The target was a bacterial TfoX C-terminal domain-containing protein, represented by this sequence: MPIDTRPVGQLKNIGPTVARRLMEIGVITRQDLEAVGPAAAYRHISANHPGKHLPVCYYLYSLEGALRDQHWNEIPEEVKRTLQEQVV

The starting binder was a nanobody of 123 residues: DVQLVESGGGLVQPGGSLRLSCAASGFTISTYTTSWFRQAPGKEREFIGAIHSGNGRAYYADSEKGRFTISRDNSKNTLYLQMNSLRPEDTAVYYCAAIRRDPSNPSRRIAYWGQGTLVTVSS

Backbone model:
């Protein structure tokens, strides 16, 4: 039961801008991101930035990869499809 | 019923120190992740740091390199921001926020924000 409390800015794929936007919605640690999930996190971030075009695939794959410790372009295609269905 | 009220802002000289308070009423602050943000005129809101609800530890934005300290006094239901070595660039309205997951829907967040307190750092 090791709880991963790494700050989100230390996760793979997560740069300063995405880290800030996660922290603005109360997602501070990897544990928080895992509990919320990539799709819900994207929706909350998007709601905080009305009128901005936030690339959905960029966010979904970066966040999922962060949880998997995988580079965003290495996410299996079936996982990418599932993620996209969660934000329809 | 729910309220966050920031206080302690004001005019301070460069190099000075200031302690901001954020008093919560209508809810228990320790069950929320509680955060400080600031917004300077014409700029986007900036995260300073937070005390995490789950582990009680403070987390800071990478850009805040040791001049600011966040603390929380659960017996007073109050969040604090200690600011040292203040610079004119720290001039901003400072906001506190309390954010938690919705217990009935873990993918949702409940957030409360204060009205802000102005800090002016000027020589």
């Amino acid at each position: 039961m090791p709880i991963d409390t790494r700050p989100v800015g230390q996760l793979k794929n997560i740069g300063p801008t995405v880290a800030r936007r996660l922290m603005e919605i109360g997602v501070i640690t990897r544990q928080d991101l895992e509990a919320v999930g990539p799709a819900a996190a994207y929706r909350h971030i998007s709601a905080n930035h009305p009128g901005k075009h936030l690339p959905v695939c960029y966010y979904l794959y970066s966040l999922e990869g962060a949880l998997r410790d995988q580079h965003w372009n290495e996410i299996p295609e079936e996982v990418k499809r599932t993620l996209q269905e969660q934000v329809v | 019923d729910v309220q966050l009220v920031e206080s302690g802002g004001g005019l301070v000289q460069p190099g000075g120190s200031l302690r901001l308070s954020c008093a919560a009423s209508g809810f228990t602050i320790s069950t929320y992740t509680t955060s400080w943000f600031r917004q300077a005129p014409g700029k986007e809101r900036e995260f300073i740091g937070a005390i995490h609800s789950g582990n009680g530890r403070a987390y800071y934005a990478d850009s805040e390199k040791g001049r600011f300290t966040i603390s929380r006094d659960n017996s007073k239901n109050t969040l604090y921001l200690q600011m040292n070595s203040l610079r004119p660039e720290d001039t901003a309205v400072y906001y506190c926020a309390a954010i938690r997951r919705d217990p009935s829907n873990p993918s949702r967040r409940i957030a409360y924000w204060g009205q802000g307190t102005l800090v002016t750092v000027s020589s």

The site combined a target loop, G26 to T29, with nearby helices and a stretch near the amino terminus. With residues numbered sequentially along each chain, the binder's T33, F47, A50, H52 and Y59 gathered around target I28. The second complementarity-determining region (CDR2) also made hydrogen bonds to target D32 and T5, while CDR3 lay against target I25, G26 and H44. From the framework, F37 met target E24, and E44 formed a salt bridge with target K52. All structures and outcomes described here are computed predictions, with no laboratory measurement behind them.

The first mutant, S53W in CDR2, was predicted to stabilize the complex. The serine had made no lasting contact, whereas the tryptophan rested against target Q31 and hydrogen-bonded to target D32. An indole offers both a broad face and an NH donor, which probably suited these neighboring polar residues. Elsewhere, binder H52 gained contact with target T29 and binder R109 with target I25, while F47 left target I28 and Y59 lost its bond to the backbone of target T5. This mutant became the running best.

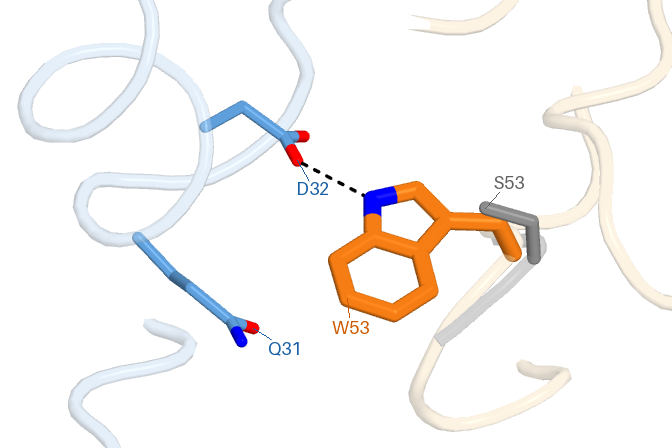
The S53W swap beside target Q31 and D32, with the old side chain in gray, the new one in orange and target residues in blue. These views use one predicted model apiece and draw its polar contacts as dashes; the description keeps to bonds found in a majority of the models.

Next door, H52M was expected to give a much weaker binder. The histidine had lain against target I28, T29 and D32 and formed a hydrogen bond with the aspartate. The mutant could not be placed reliably on the target, so the cause must be inferred: methionine can cover a nonpolar surface, but its side chain has no donor for a carboxylate. H52 stayed.

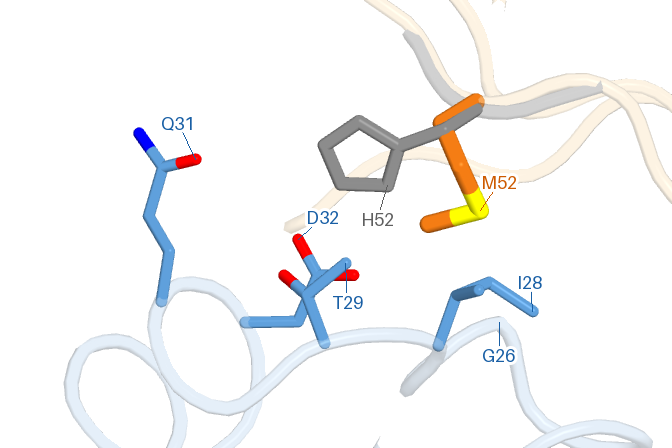
H52M overlaid on the earlier pose, near target I28, T29 and D32.

With G54D, also in CDR2, the nanobody was predicted to bind better. Glycine had no steady contact, but aspartate fitted against target Q31 and made a hydrogen bond to it. A carboxylate is a natural acceptor for a glutamine amide, which may explain the gain. Binder Y59 also recovered its bond to the backbone of target T5, although H52 lost touch with target T29. D54 joined W53 in the running best.

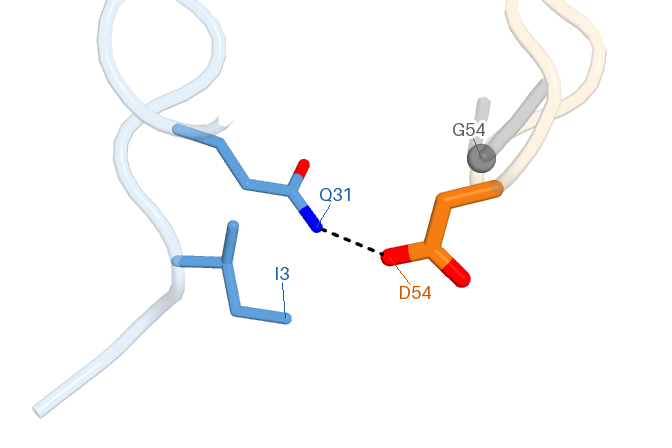
G54D with target I3 and Q31.

The CDR3 swap S107G left predicted binding about the same. Serine had bonded to target H44 through its backbone, and glycine did likewise, so the hydroxyl apparently added little here. The swap was not adopted.

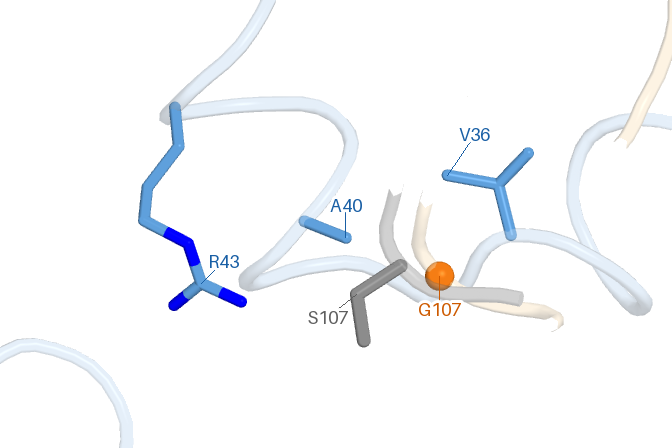
S107G with target V36, A40 and R43.

A double mutant in CDR2, H52R with D54Y, was predicted to destabilize the complex greatly and was dropped. It replaced the hydrogen-bonding partners of target D32 and Q31 at those positions with larger side chains, and no trustworthy binding geometry emerged. Arginine can pair with aspartate in principle, but may have been too long for this space. Neither swap could be blamed individually.

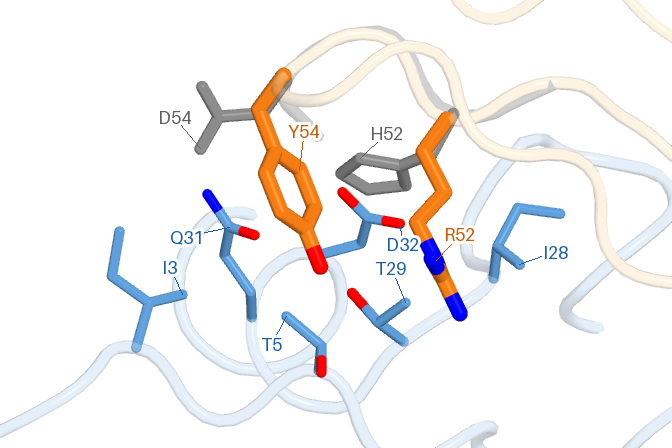
H52R and D54Y superimposed on the earlier pose, near target I28, Q31 and D32.

Y59R, farther along CDR2, was also predicted to bind far worse. The tyrosine had spanned target P7, I28 and T29 while hydrogen-bonding to the backbone of target T5. The mutant's position on the target was uncertain, but a flexible, charged chain would plausibly be a poor substitute for a flat ring on this largely nonpolar patch. Y59 was retained.

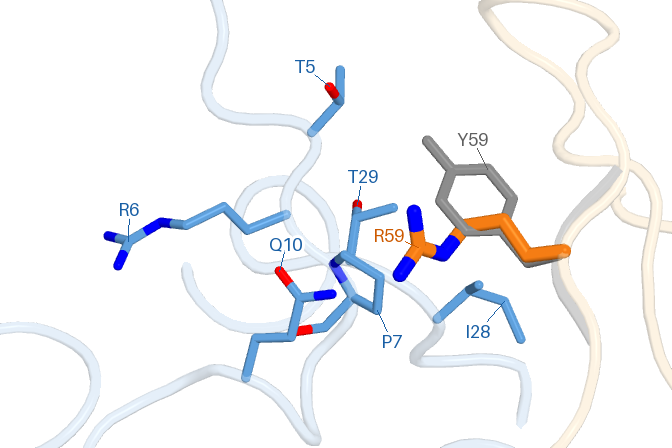
Y59R set on the earlier pose, with target T5, P7, I28 and T29.

Combining A50W in CDR2 with S107D in CDR3 gave what was expected to be a far weaker binder. The alanine had only grazed target I28, and the serine had used its backbone to bond to target H44. Added bulk at one position or added charge at the other could have been responsible, and there was no dependable model of the complex to distinguish them. Both swaps were discarded.

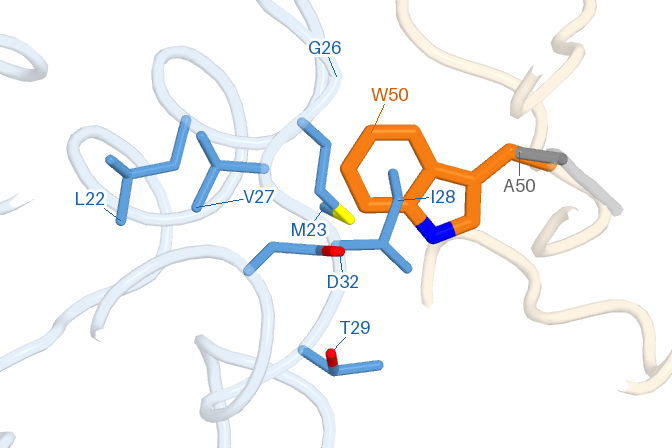
The A50W swap of the double mutant, overlaid on the earlier pose near target M23, V27 and I28.

The mutant H52T was predicted to bind much worse than the running best. Histidine had covered target I28 while bonding to target D32, and with threonine the prediction settled on no convincing arrangement. Threonine can donate a hydrogen bond, but is probably too short to do both jobs. Together with the methionine result, this suggested that the position depended on histidine's shape as well as its polarity.

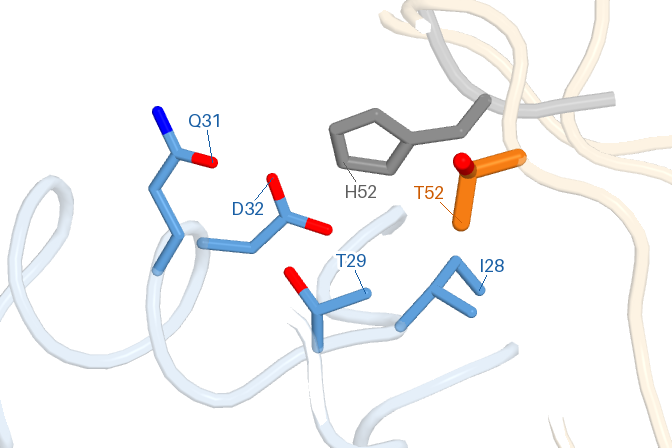
H52T with target I28, T29, Q31 and D32.

D54E lengthened a side chain by a single methylene and was predicted to destabilize the complex severely. Glutamate still hydrogen-bonded to target Q31, but it no longer nestled against that residue, and the adjacent binder W53 lost its bond to target D32. Since the charge was unchanged, the likely fault was geometry: the longer chain may have displaced its neighbor. Aspartate remained in place.

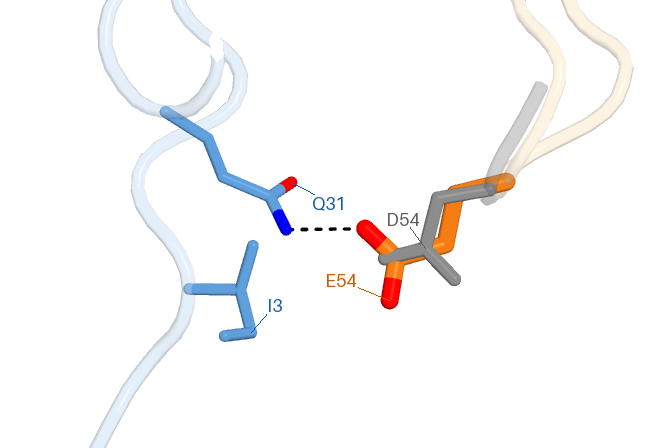
D54E beside target I3 and Q31.

Tried alone, A50W was expected to make a much weaker binder and was rejected. Alanine's light touch on target I28 gave way to a complex that could not be modelled with confidence. A slight contact need not mean spare room, and tryptophan probably crowded the residues around target I28. This swap was thus sufficient for a loss like that seen with S107D included, leaving the effect of S107D itself unknown.

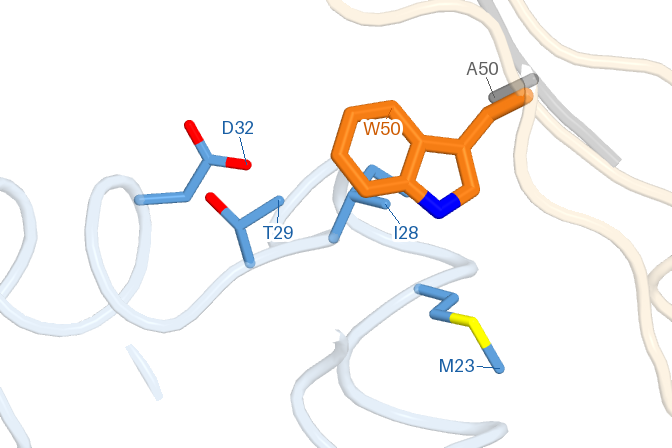
A50W alone on the earlier pose, with target M23, I28, T29 and D32.

The CDR2 mutant N55D was predicted to bind far worse, so asparagine was kept. Both side chains merely brushed target T5, but in the mutant binder Y59 lost its hydrogen bond to that residue's backbone. A new negative charge beside binder D54 may have disturbed the loop, although the contacts hardly account for so large a loss.

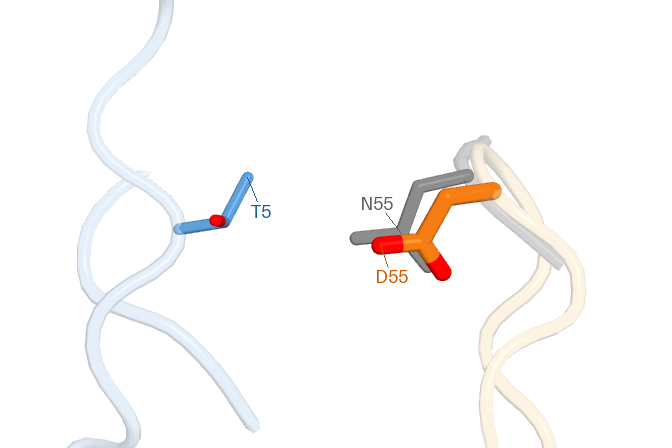
N55D next to target T5.

The paired CDR3 swaps P106S and S107G were predicted to stabilize the complex. Neither proline nor serine at position 106 held a steady contact, and position 107 exchanged its backbone bond to target H44 for glancing contacts with target A40 and H44. The visible gain lay elsewhere, as binder R101 came to rest on target V36. Removing a proline and adding a glycine may have let the loop settle differently. Because S107G alone had been neutral, P106S appeared to matter, though it may have needed the glycine beside it. Both entered the running best.

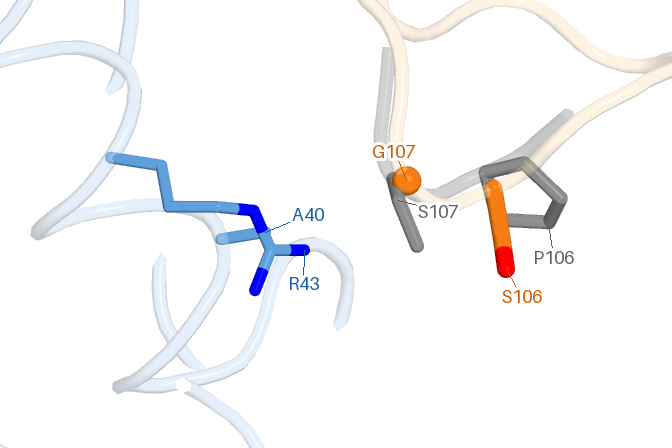
P106S and S107G with target A40 and R43.

Back in CDR2, W53K was expected to yield a far weaker binder. Tryptophan had hydrogen-bonded to target D32, whereas lysine, despite its complementary charge, found no stable partner. Binder D54 also let go of target Q31, and Y59 lost its bond to target T5. A new salt bridge from binder E44 to target R21 and renewed contact between F47 and target I28 did not compensate. The rigid indole, which was retained, seemed to help hold its neighbors in position.

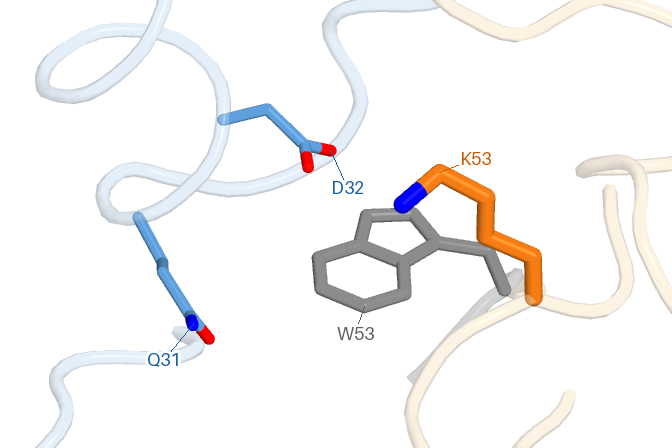
W53K near target Q31 and D32.

Predicted binding was also much worse with D54S. Where aspartate had fitted against target Q31 and bonded to it, serine scarcely reached it, and the bond from binder Y59 to target T5 disappeared again. A small hydroxyl apparently could not stand in for the carboxylate, and the running best was unchanged.

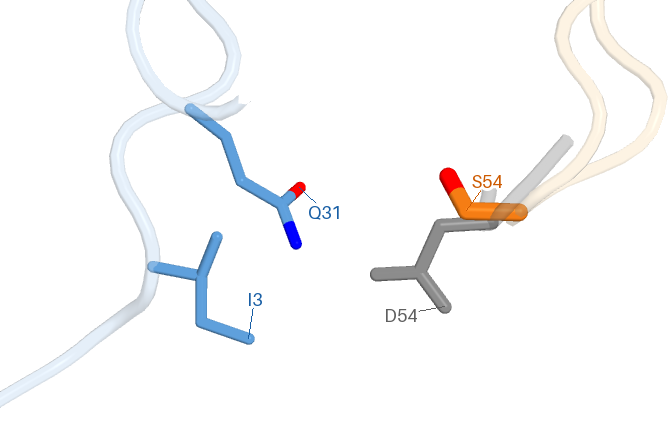
D54S alongside target I3 and Q31.

D54T was likewise predicted to destabilize the complex by a wide margin. Threonine kept no regular contact with the target. The bonds from binder W53 to target D32 and from Y59 to target T5 were lost, as was the contact of binder R101 with target V36, although F47 and A50 now pressed on target I28. With glycine, glutamate, serine and threonine all faring worse, aspartate seemed to offer a particular combination of reach and charge, and it stayed.

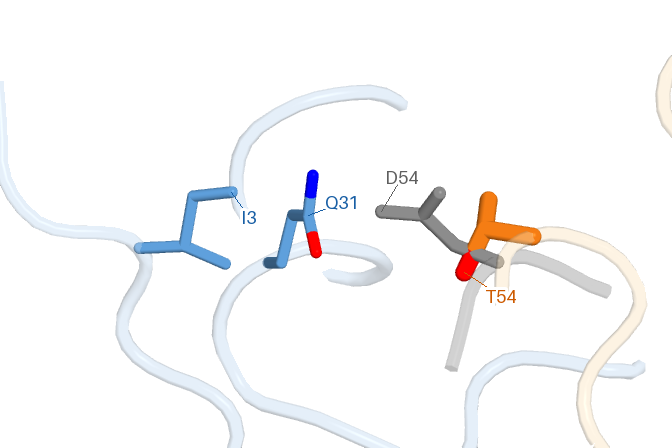
D54T shown with target I3 and Q31.

The CDR3 mutant R101F was expected to be a stronger binder. Arginine had lain on target A35 and V36. Phenylalanine kept the valine contact and extended across target I25, G26, V27 and H44, while binder R109 gained a hydrogen bond to the backbone of target I25. An aromatic ring probably matched this mostly nonpolar surface better than a charged side chain did, and the swap was carried forward.

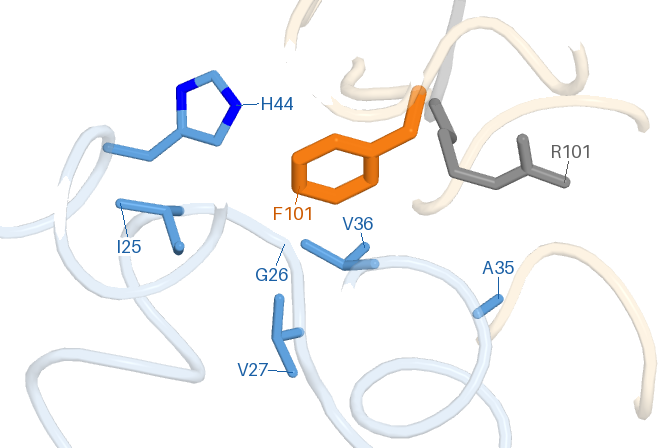
R101F among target I25, G26, V27, A35, V36 and H44.

The best design overall combined S53W, G54D, R101F, P106S and S107G. Its interface was modelled with confidence, and it was predicted to bind far better than the starting nanobody. In this model, binder S106 reached target V36 and H44, and binder R57 hydrogen-bonded to target T5.

Its sequence was: DVQLVESGGGLVQPGGSLRLSCAASGFTISTYTTSWFRQAPGKEREFIGAIHWDNGRAYYADSEKGRFTISRDNSKNTLYLQMNSLRPEDTAVYYCAAIRFDPSNSGRRIAYWGQGTLVTVSS

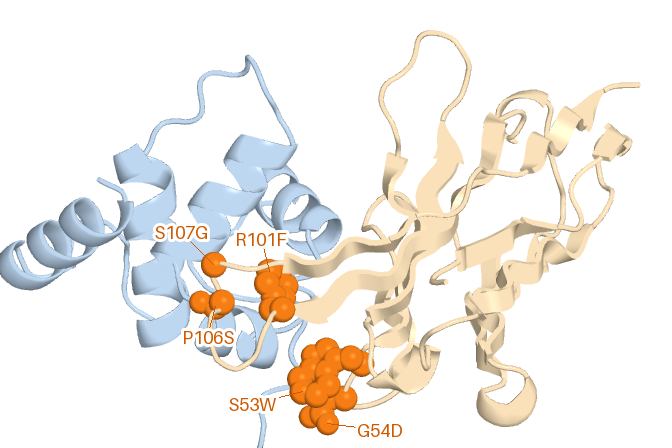
The whole final complex, with the target in pale blue, the binder in pale orange and the side chains that differ from the start as orange spheres.

For this target, the predictions favored a binder that covered the nonpolar surface around target I28 and made closely fitted hydrogen bonds beside it. In CDR2, that meant histidine at 52 for target I28 and D32, tryptophan at 53 as a donor to target D32, aspartate at 54 for target Q31, and tyrosine at 59 across target P7, I28 and T29. In CDR3, they favored an aromatic ring at 101 between target I25 and V36, supported by binder I99 and R109, and the small serine and glycine pair at 106 and 107. Framework contacts with target M23, E24 and K52 were present in both the starting and final designs, but their importance was not tested.

The predictions argued against great bulk at binder position 50, a negative charge at 55, and long, positively charged side chains in place of the rings at 53 and 59. They also disfavored every replacement tried for binder H52 and D54, where the length and shape of a side chain appeared to count as much as its chemical class.